User: The target is nitrogen regulatory protein P-II: MKKIEAIIKPFKLDEVKQALLAFDVMGLTVTEAKGFGPKNARTEFYRGVGYDLDFIPAVKIEVTLDDGASGAVVEAIRQAATTGGAGDGKIFVSSVEKVVRIRTGETGRDAI

The starting nanobody, numbered sequentially along its chain, is: EVQLVESGGGLVQAGGSLRLSCVASGIDPIGFSGAWYRQPPGNERDWVATIESKKAVDADSVKGRFTVSRDNAKNTLYLQMNSLEPEDTATYYCWDQTRSIWGQGTLVTVSS

In silico complex, binder last:
């Protein structure tokens, strides 16, 4: 099992959701987040005053899939979420040792 | 019991071509949706290409040098690999989407 965590720009959420509907994804979790990084943290000067160095809004999407399904899904998310600019985000792929459905106690593929 | 058997691997010189086959045995033909992955020596298994319904997508690392296809009558998934480079050296695995199973792998060695 693989878990995909995609940190994306908030306005890309609908596009990524639409791209994922083409796959057999039973569900996804969306979390509001704020990101901070060197290129996004150093904003522009205006009349000699540095602008905000605060966190930038982001959205985290989580989905769990079979190992072999993850490659095409990662590419679909990347293409839907990209603008080509700074702050487009990252996609993390991790191995999931165990998934348990809370309602039934089913594990593995049957839990998703 | 259903099994996937990859074949077609071997030693090839850089610039050469190989065609890998993945045969699904033990069931009636149902249409093959699946993926090819590769595992370079000492590395993780990486996505190469996926075919799903009538759509095929591939990873940037192979940039259209590889073409995934299928023959549903034979329950066979193919990977045509052209313009091979030493960096393509890996064990190649097929994955069947319907059954979520992996083949045993076929070794491809690309010499310079």
């Amino acid at each position: 099992m693989k878990k995909i965590e995609a940190i994306i720009k908030p306005f890309k959420l609908d596009e990524v959701k639409q791209a994922l509907l083409a796959f057999d994804v039973m569900g996804l979790t969306v979390t509001e987040a704020k990101g901070f990084g060197p290129k996004n943290a150093r904003t522009e000067f205006y009349r000699g005053v540095g602008y905000d160095l605060d966190f930038i809004p982001a959205v985290k999407i989580e989905v769990t899939l079979d190992d072999g399904a993850s490659g095409a899904v990662v590419e679909a998310i990347r293409q839907a979420a990209t603008t080509g600019g700074a702050g487009d985000g990252k996609i993390f792929v991790s191995s999931v040792e165990k998934v348990v459905r809370i309602r039934t106690g089913e594990t593995g593929r049957d839990a998703i | 019991e259903v099994q996937l058997v990859e074949s077609g691997g071997g030693l090839v010189q850089a610039g050469g071509s190989l065609r890998l086959s993945c045969v699904a045995s033990g069931i009636d033909p149902i249409g093959f949706s699946g993926a090819w992955y590769r595992q370079p020596p000492g590395n993780e298994r990486d996505w190469v290409a996926t075919i799903e319904s009538k759509k095929a997508v591939d990873a940037d690392s192979v940039k259209g040098r590889f073409t995934v296809s299928r023959d549903n009558a034979k329950n066979t998934l193919y990977l045509q690999m052209n313009s091979l480079e030493p960096e393509d050296t890996a064990t190649y695995y097929c994955w069947d989407q319907t059954r979520s199973i992996w083949g045993q792998g076929t070794l491809v060695t690309v010499s310079s």

Reply: All structures and binding changes described here are a computational model's predictions, not experimental observations.

User: What happens with Thr50 to Pro and Arg99 to Lys in the binder?

Reply: Thr50 in CDR2 rests against the target's Ala72, while Arg99 in CDR3 grazes the target's Arg109. The mutant ranks far worse than the starting design, which remains the parent. No reliable pose emerges. Proline may distort the backbone beside Ala72, but the two replacements cannot be judged separately.

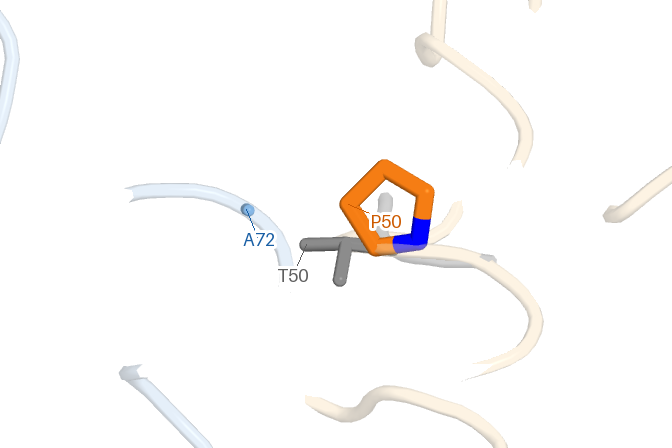
Thr50 to Pro is overlaid on the parent's pose near target Ala72, with the old side chain gray, the new one orange and the target's residues blue. In every panel, a dashed line is a polar contact in that particular model; the text goes by what most predictions agree on, which may be fewer bonds.

User: What about Val57 to Glu with Arg99 to Ser?

Reply: Val57 in CDR2 lightly touches target Ala72, as Arg99 does target Arg109. By the model, this mutant is less likely to bind than the parent. Its placement is uncertain, though a carboxylate may be unwelcome beside the nonpolar Ala72. Either replacement could be responsible.

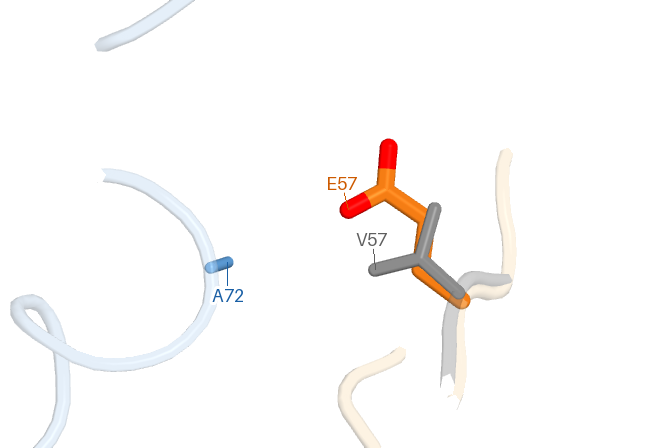
Val57 to Glu is overlaid on the parent's pose near target Ala72.

User: And Ala35 to Phe with Arg99 to Asn?

Reply: Ala35 in CDR1 just reaches Gly68 on a target helix, and Arg99 skims target Arg109. The mutant is a much poorer predicted binder, with no dependable pose. An aromatic ring may not fit so close to the helix, although this pair does not isolate its effect.

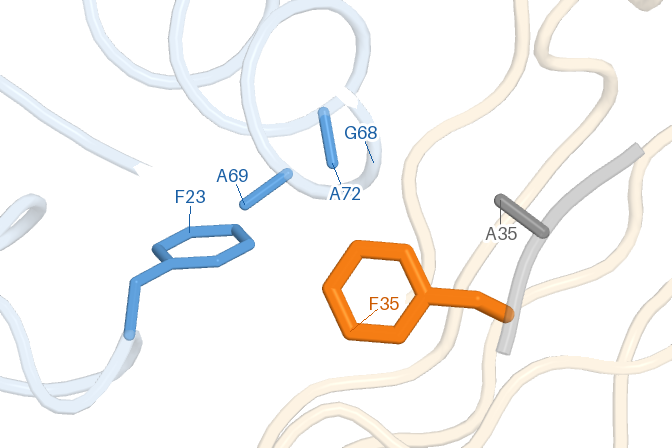
Ala35 to Phe is shown with target Phe23, Gly68, Ala69 and Ala72.

User: How does Glu52 to Leu fare?

Reply: Glu52 in CDR2 makes only glancing contact with target Ala22 and Phe23. The mutant is predicted to bind more tightly and becomes the parent. Leu52 packs against Phe23, whose aromatic ring probably suits a hydrophobic neighbor better than a charged one that prefers water.

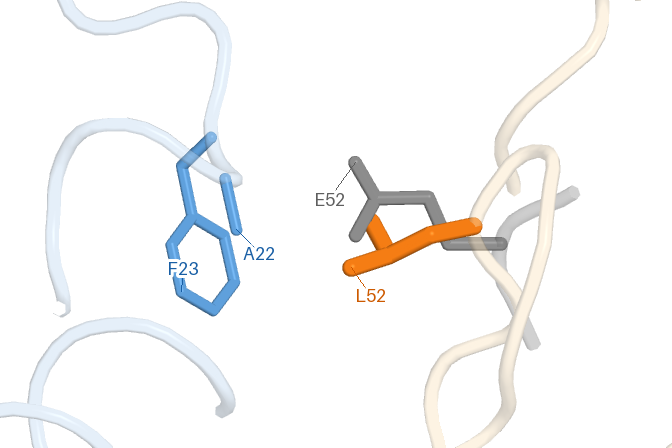
Glu52 to Leu is shown beside target Ala22 and Phe23.

User: What do Gln97 to Asn and Thr98 to Ile do?

Reply: Both CDR3 residues form backbone hydrogen bonds to target Arg109. The mutant ranks far worse and cannot be placed with confidence. Backbone bonds need no particular side chain but do depend on loop shape, which one or both replacements may disturb.

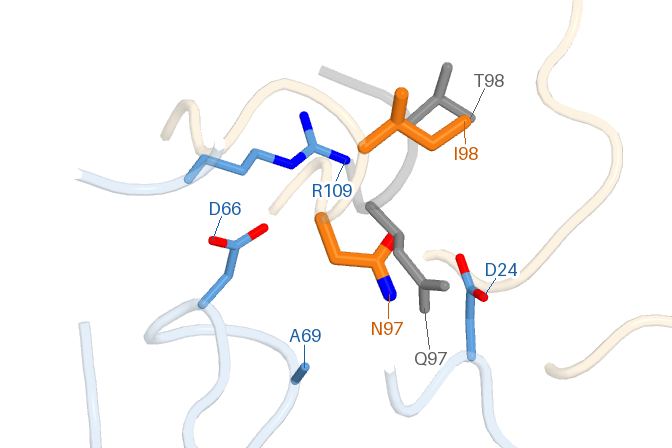
Gln97 to Asn and Thr98 to Ile are overlaid on the parent's pose near target Asp24, Asp66, Ala69 and Arg109.

User: What about Leu52 to Tyr?

Reply: Leu52 lies against target Phe23. With tyrosine, the design is far less likely to bind, by the model, so leucine stays. There is no trustworthy pose to inspect, but the larger, rigid ring and its polar hydroxyl may fit poorly where leucine sits.

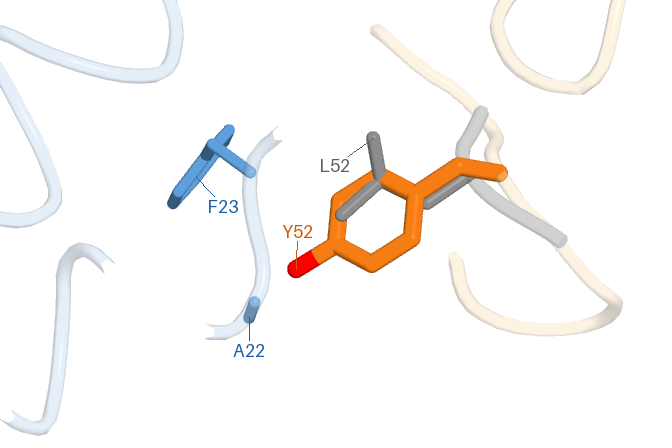
Leu52 to Tyr is overlaid on the parent's pose near target Ala22 and Phe23.

User: And Thr50 to Gln together with Ser100 to Phe?

Reply: Thr50 contacts target Ala72. Ser100 in CDR3 hydrogen-bonds to target Asp66 and nestles against it and Arg109. The modelled interface deteriorates sharply, leaving no clear pose. Phenylalanine lacks serine's hydroxyl and both replacements add bulk, so a lost hydrogen bond or crowding at either site could be the cause.

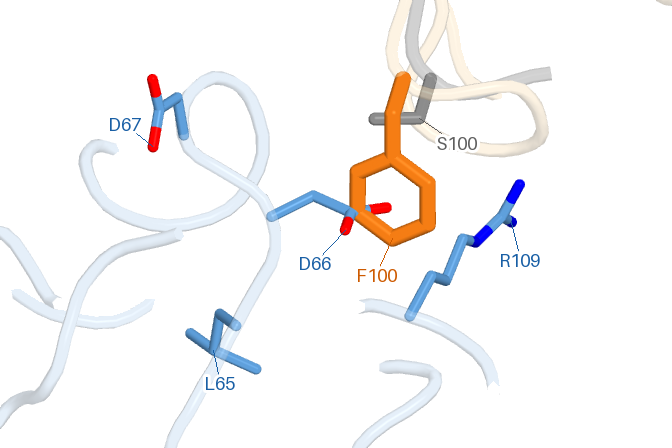
Ser100 to Phe is overlaid on the parent's pose near target Leu65, Asp66, Asp67 and Arg109.

User: What comes of Val57 to Leu with Thr98 to Arg?

Reply: Val57 only brushes target Ala72, and Thr98 has a backbone hydrogen bond to target Arg109. The mutant ranks better, and both replacements pass into the parent. Leu57 now reaches target Phe23, while Arg98 keeps only faint contact with Arg109. Extra hydrophobic packing is a plausible reason, though neither replacement is tested alone.

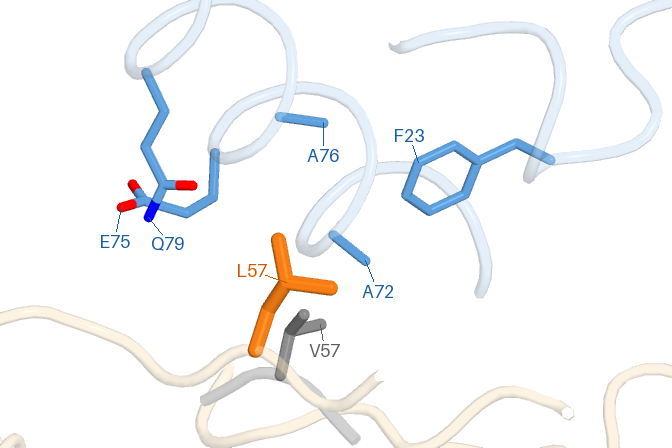
Val57 to Leu is shown with target Phe23, Ala72, Glu75, Ala76 and Gln79.

User: How about Leu52 to Asn and Ser100 to Asp?

Reply: Leu52 leans on target Phe23, and Ser100 hydrogen-bonds to target Asp66. The mutant is predicted to bind more weakly. Asn52 hydrogen-bonds to target Asp24 and the backbone of Leu21 and Ala22, but Asp100 puts a negative charge beside Asp66. The pose shifts, adding some packing elsewhere while costing the binder's framework Tyr37 its hydrogen bonds to the target backbone at Asp67 and Gly71. The new contacts apparently fail to offset the repulsion and these losses.

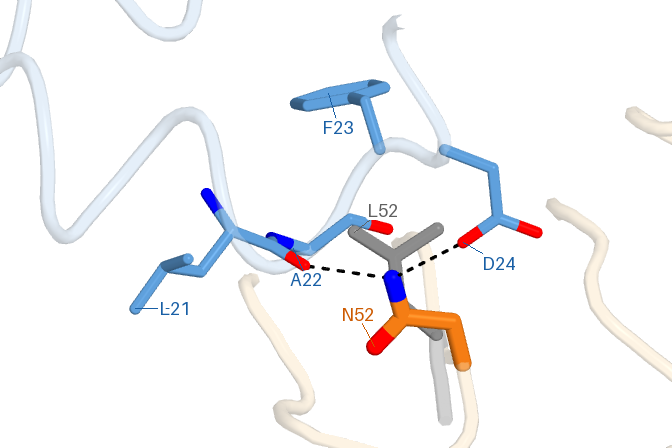
Leu52 to Asn is shown near target Leu21, Ala22, Phe23 and Asp24, with the parent overlaid on the mutant's pose.

User: What does Ser53 to Asn do?

Reply: Ser53 in CDR2 has no consistent contact with the target. The mutant ranks about the same, so the parent stays. Asn53 finds no partner either, which probably explains the result, although binder Leu52 picks up contact with target Ala22.

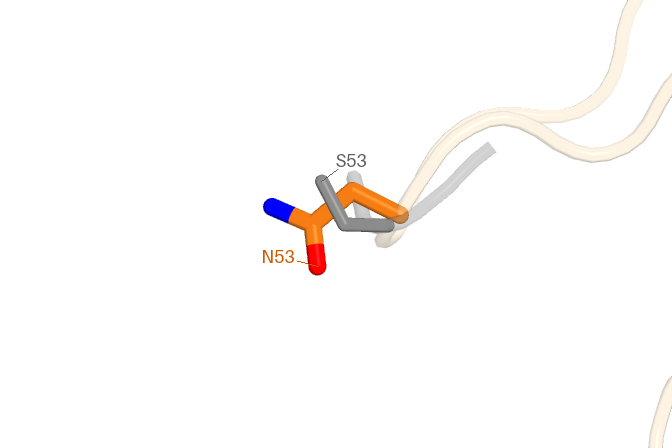
Ser53 to Asn is shown with no target residue near enough to draw.

User: And Arg99 to Glu?

Reply: Arg99 sits at the fringe of target Arg109. Predicted binding is essentially unchanged, and the replacement is not kept. Glu99 gains a backbone hydrogen bond to Arg109, and binder Leu52 meets target Ala22. Since reversing the charge makes so little difference, this side chain seems to contribute little.

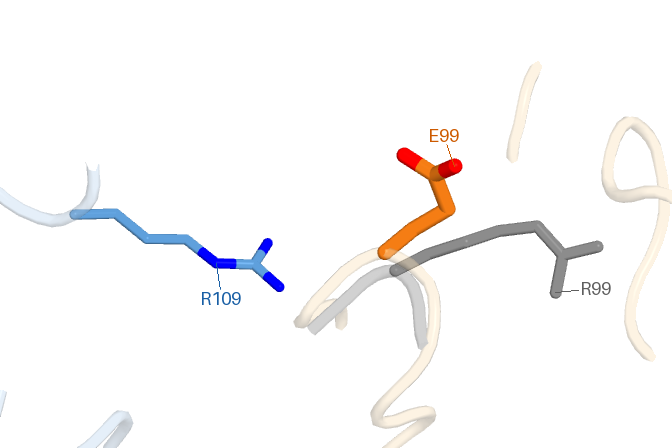
Arg99 to Glu is shown beside target Arg109.

User: What happens with Ala35 to Leu?

Reply: Ala35 makes slight contact with target Gly68. The mutant is a far poorer predicted binder and has no reliable pose. Glycine lets a partner approach the helix closely, and leucine probably takes up too much room for that approach, as phenylalanine may also do.

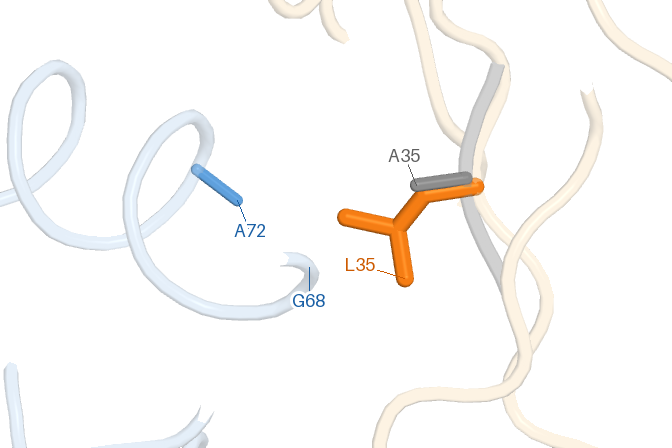
Ala35 to Leu is overlaid on the parent's pose near target Gly68 and Ala72.

User: What about Ser33 to Met with Ala56 to Val?

Reply: Neither Ser33 in CDR1 nor Ala56 in CDR2 touches the target consistently. The modelled interface improves, making this mutant the parent. Met33 settles against target Phe23 and Ala69, while Val56 still has no lasting contact. Methionine's long, flexible, nonpolar chain plausibly fills space that serine cannot reach, though an indirect contribution from Val56 remains possible.

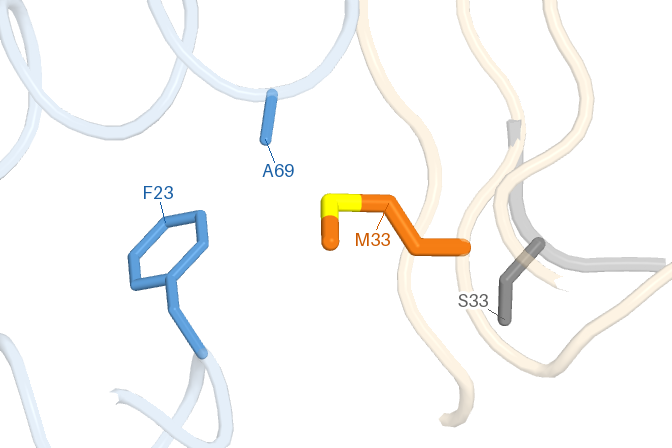
Ser33 to Met is shown with target Phe23 and Ala69.

User: How does Arg99 to Ala compare?

Reply: In this parent, Arg99 makes no persistent target contact. By the model, the mutant is about as likely to bind, and the parent is retained. Ala99 makes none either, again suggesting that the interface depends little on this side chain.

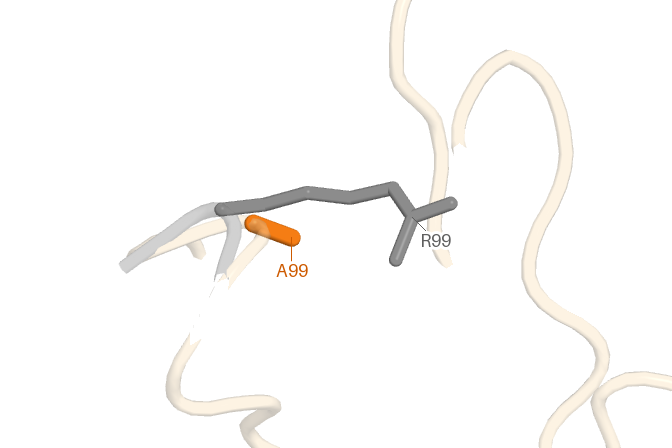
Arg99 to Ala is shown with no target residue within drawing range.

User: And Leu52 to Lys with Lys55 to Arg?

Reply: Leu52 rests on target Phe23, while Lys55 in CDR2 has no regular partner. The mutant ranks worse. Both new side chains contact Phe23, and Lys52 forms a salt bridge with target Asp24, so the contacts alone do not explain the decline. The cost of partly burying charges beside the ring may outweigh the bridge.

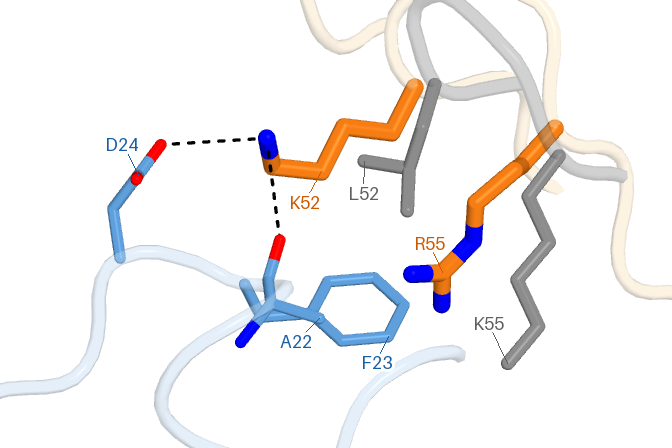
Leu52 to Lys and Lys55 to Arg are shown with target Ala22, Phe23 and Asp24.

User: What does Ala35 to Gly do?

Reply: Ala35 still just touches target Gly68. The mutant is predicted to bind much more weakly. Gly35 loses that contact, and binder Leu57 trades target Phe23 for Glu75. With larger and smaller residues both faring badly, alanine's methyl group seems to fit a tight space, and it may also steady the binder's backbone.

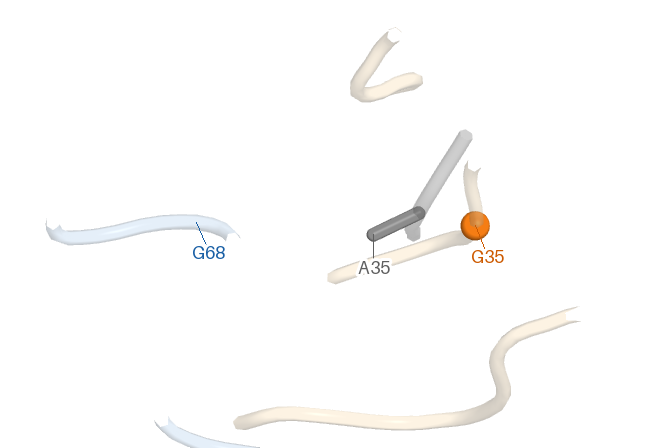
Ala35 to Gly is shown beside target Gly68.

User: What about Ser53 to Asn combined with Lys55 to Arg?

Reply: Neither original residue holds a stable target contact. The mutant ranks roughly level with the parent and is not carried forward. Asn53 stays unengaged, and Arg55 grazes target Ala22 and Gln79. Binder Leu52 gains contact with Ala22, while Leu57 loses target Phe23 and Ala72. Arg55 appears tolerable here, which points to Lys52 as the likelier problem in the earlier pair.

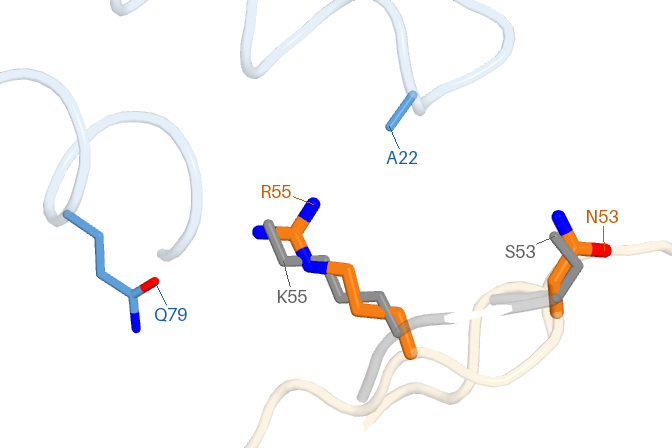
Lys55 to Arg and Ser53 to Asn are shown with target Ala22 and Gln79.

User: And Leu52 to Arg with Trp95 to Arg?

Reply: Leu52 contacts target Phe23. Trp95 in CDR3 hydrogen-bonds to target Asp66 and lies across Asp66, Gly68 and Ala69. The modelled interface deteriorates severely, and no convincing pose remains. Exchanging two largely nonpolar side chains for charged ones probably removes important packing, though each one's share is unknown.

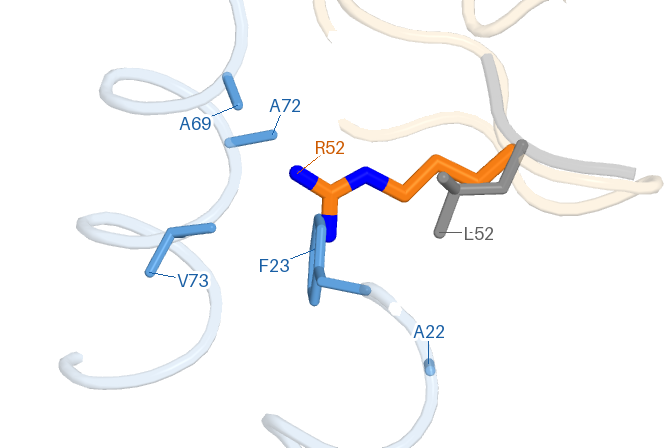
Leu52 to Arg is overlaid on the parent's pose near target Ala22, Phe23, Ala69, Ala72 and Val73.

User: Which design ranks best overall?

Reply: The best predicted binder is: EVQLVESGGGLVQAGGSLRLSCVASGIDPIGFMGAWYRQPPGNERDWVATILSKKVLDADSVKGRFTVSRDNAKNTLYLQMNSLEPEDTATYYCWDQRRSIWGQGTLVTVSS

It carries Ser33 to Met, Glu52 to Leu, Ala56 to Val, Val57 to Leu and Thr98 to Arg. It ranks far better than the start, and its interface is predicted with moderate confidence.

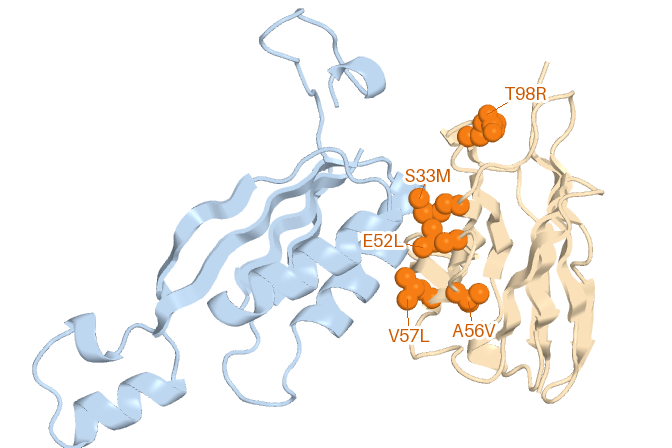
The final complex shows the target in pale blue and the binder in pale orange, with side chains that differ from the start as orange spheres.

User: What does this target want from a binder?

Reply: The predictions favor nonpolar, nonaromatic side chains around target Phe23, supplied by binder Met33, Leu52 and Leu57. Only Leu52 shows its benefit in isolation.

They also favor a close fit along the target helix that begins at Asp67. Binder Tyr37 hydrogen-bonds to its backbone, while Trp47, Thr50, Trp95 and Trp102 cover its surface, much of it glycine and alanine. Binder Trp95 and Ser100 hydrogen-bond to target Asp66, and binder Asp60 forms a salt bridge with target Arg78 despite the nearby Glu75. These roles rest mainly on modelled contacts, since none of these residues is replaced alone.

In the binder, positions 53 and 99 appear tolerant, whereas position 35 favors alanine over both glycine and bulkier residues. The predictions disfavor tyrosine or charge at 52. Less certainly, because the evidence comes from paired replacements, they argue against asparagine at 52, acidic residues at 57 or 100, bulk at 100, and giving up Thr50 or Trp95.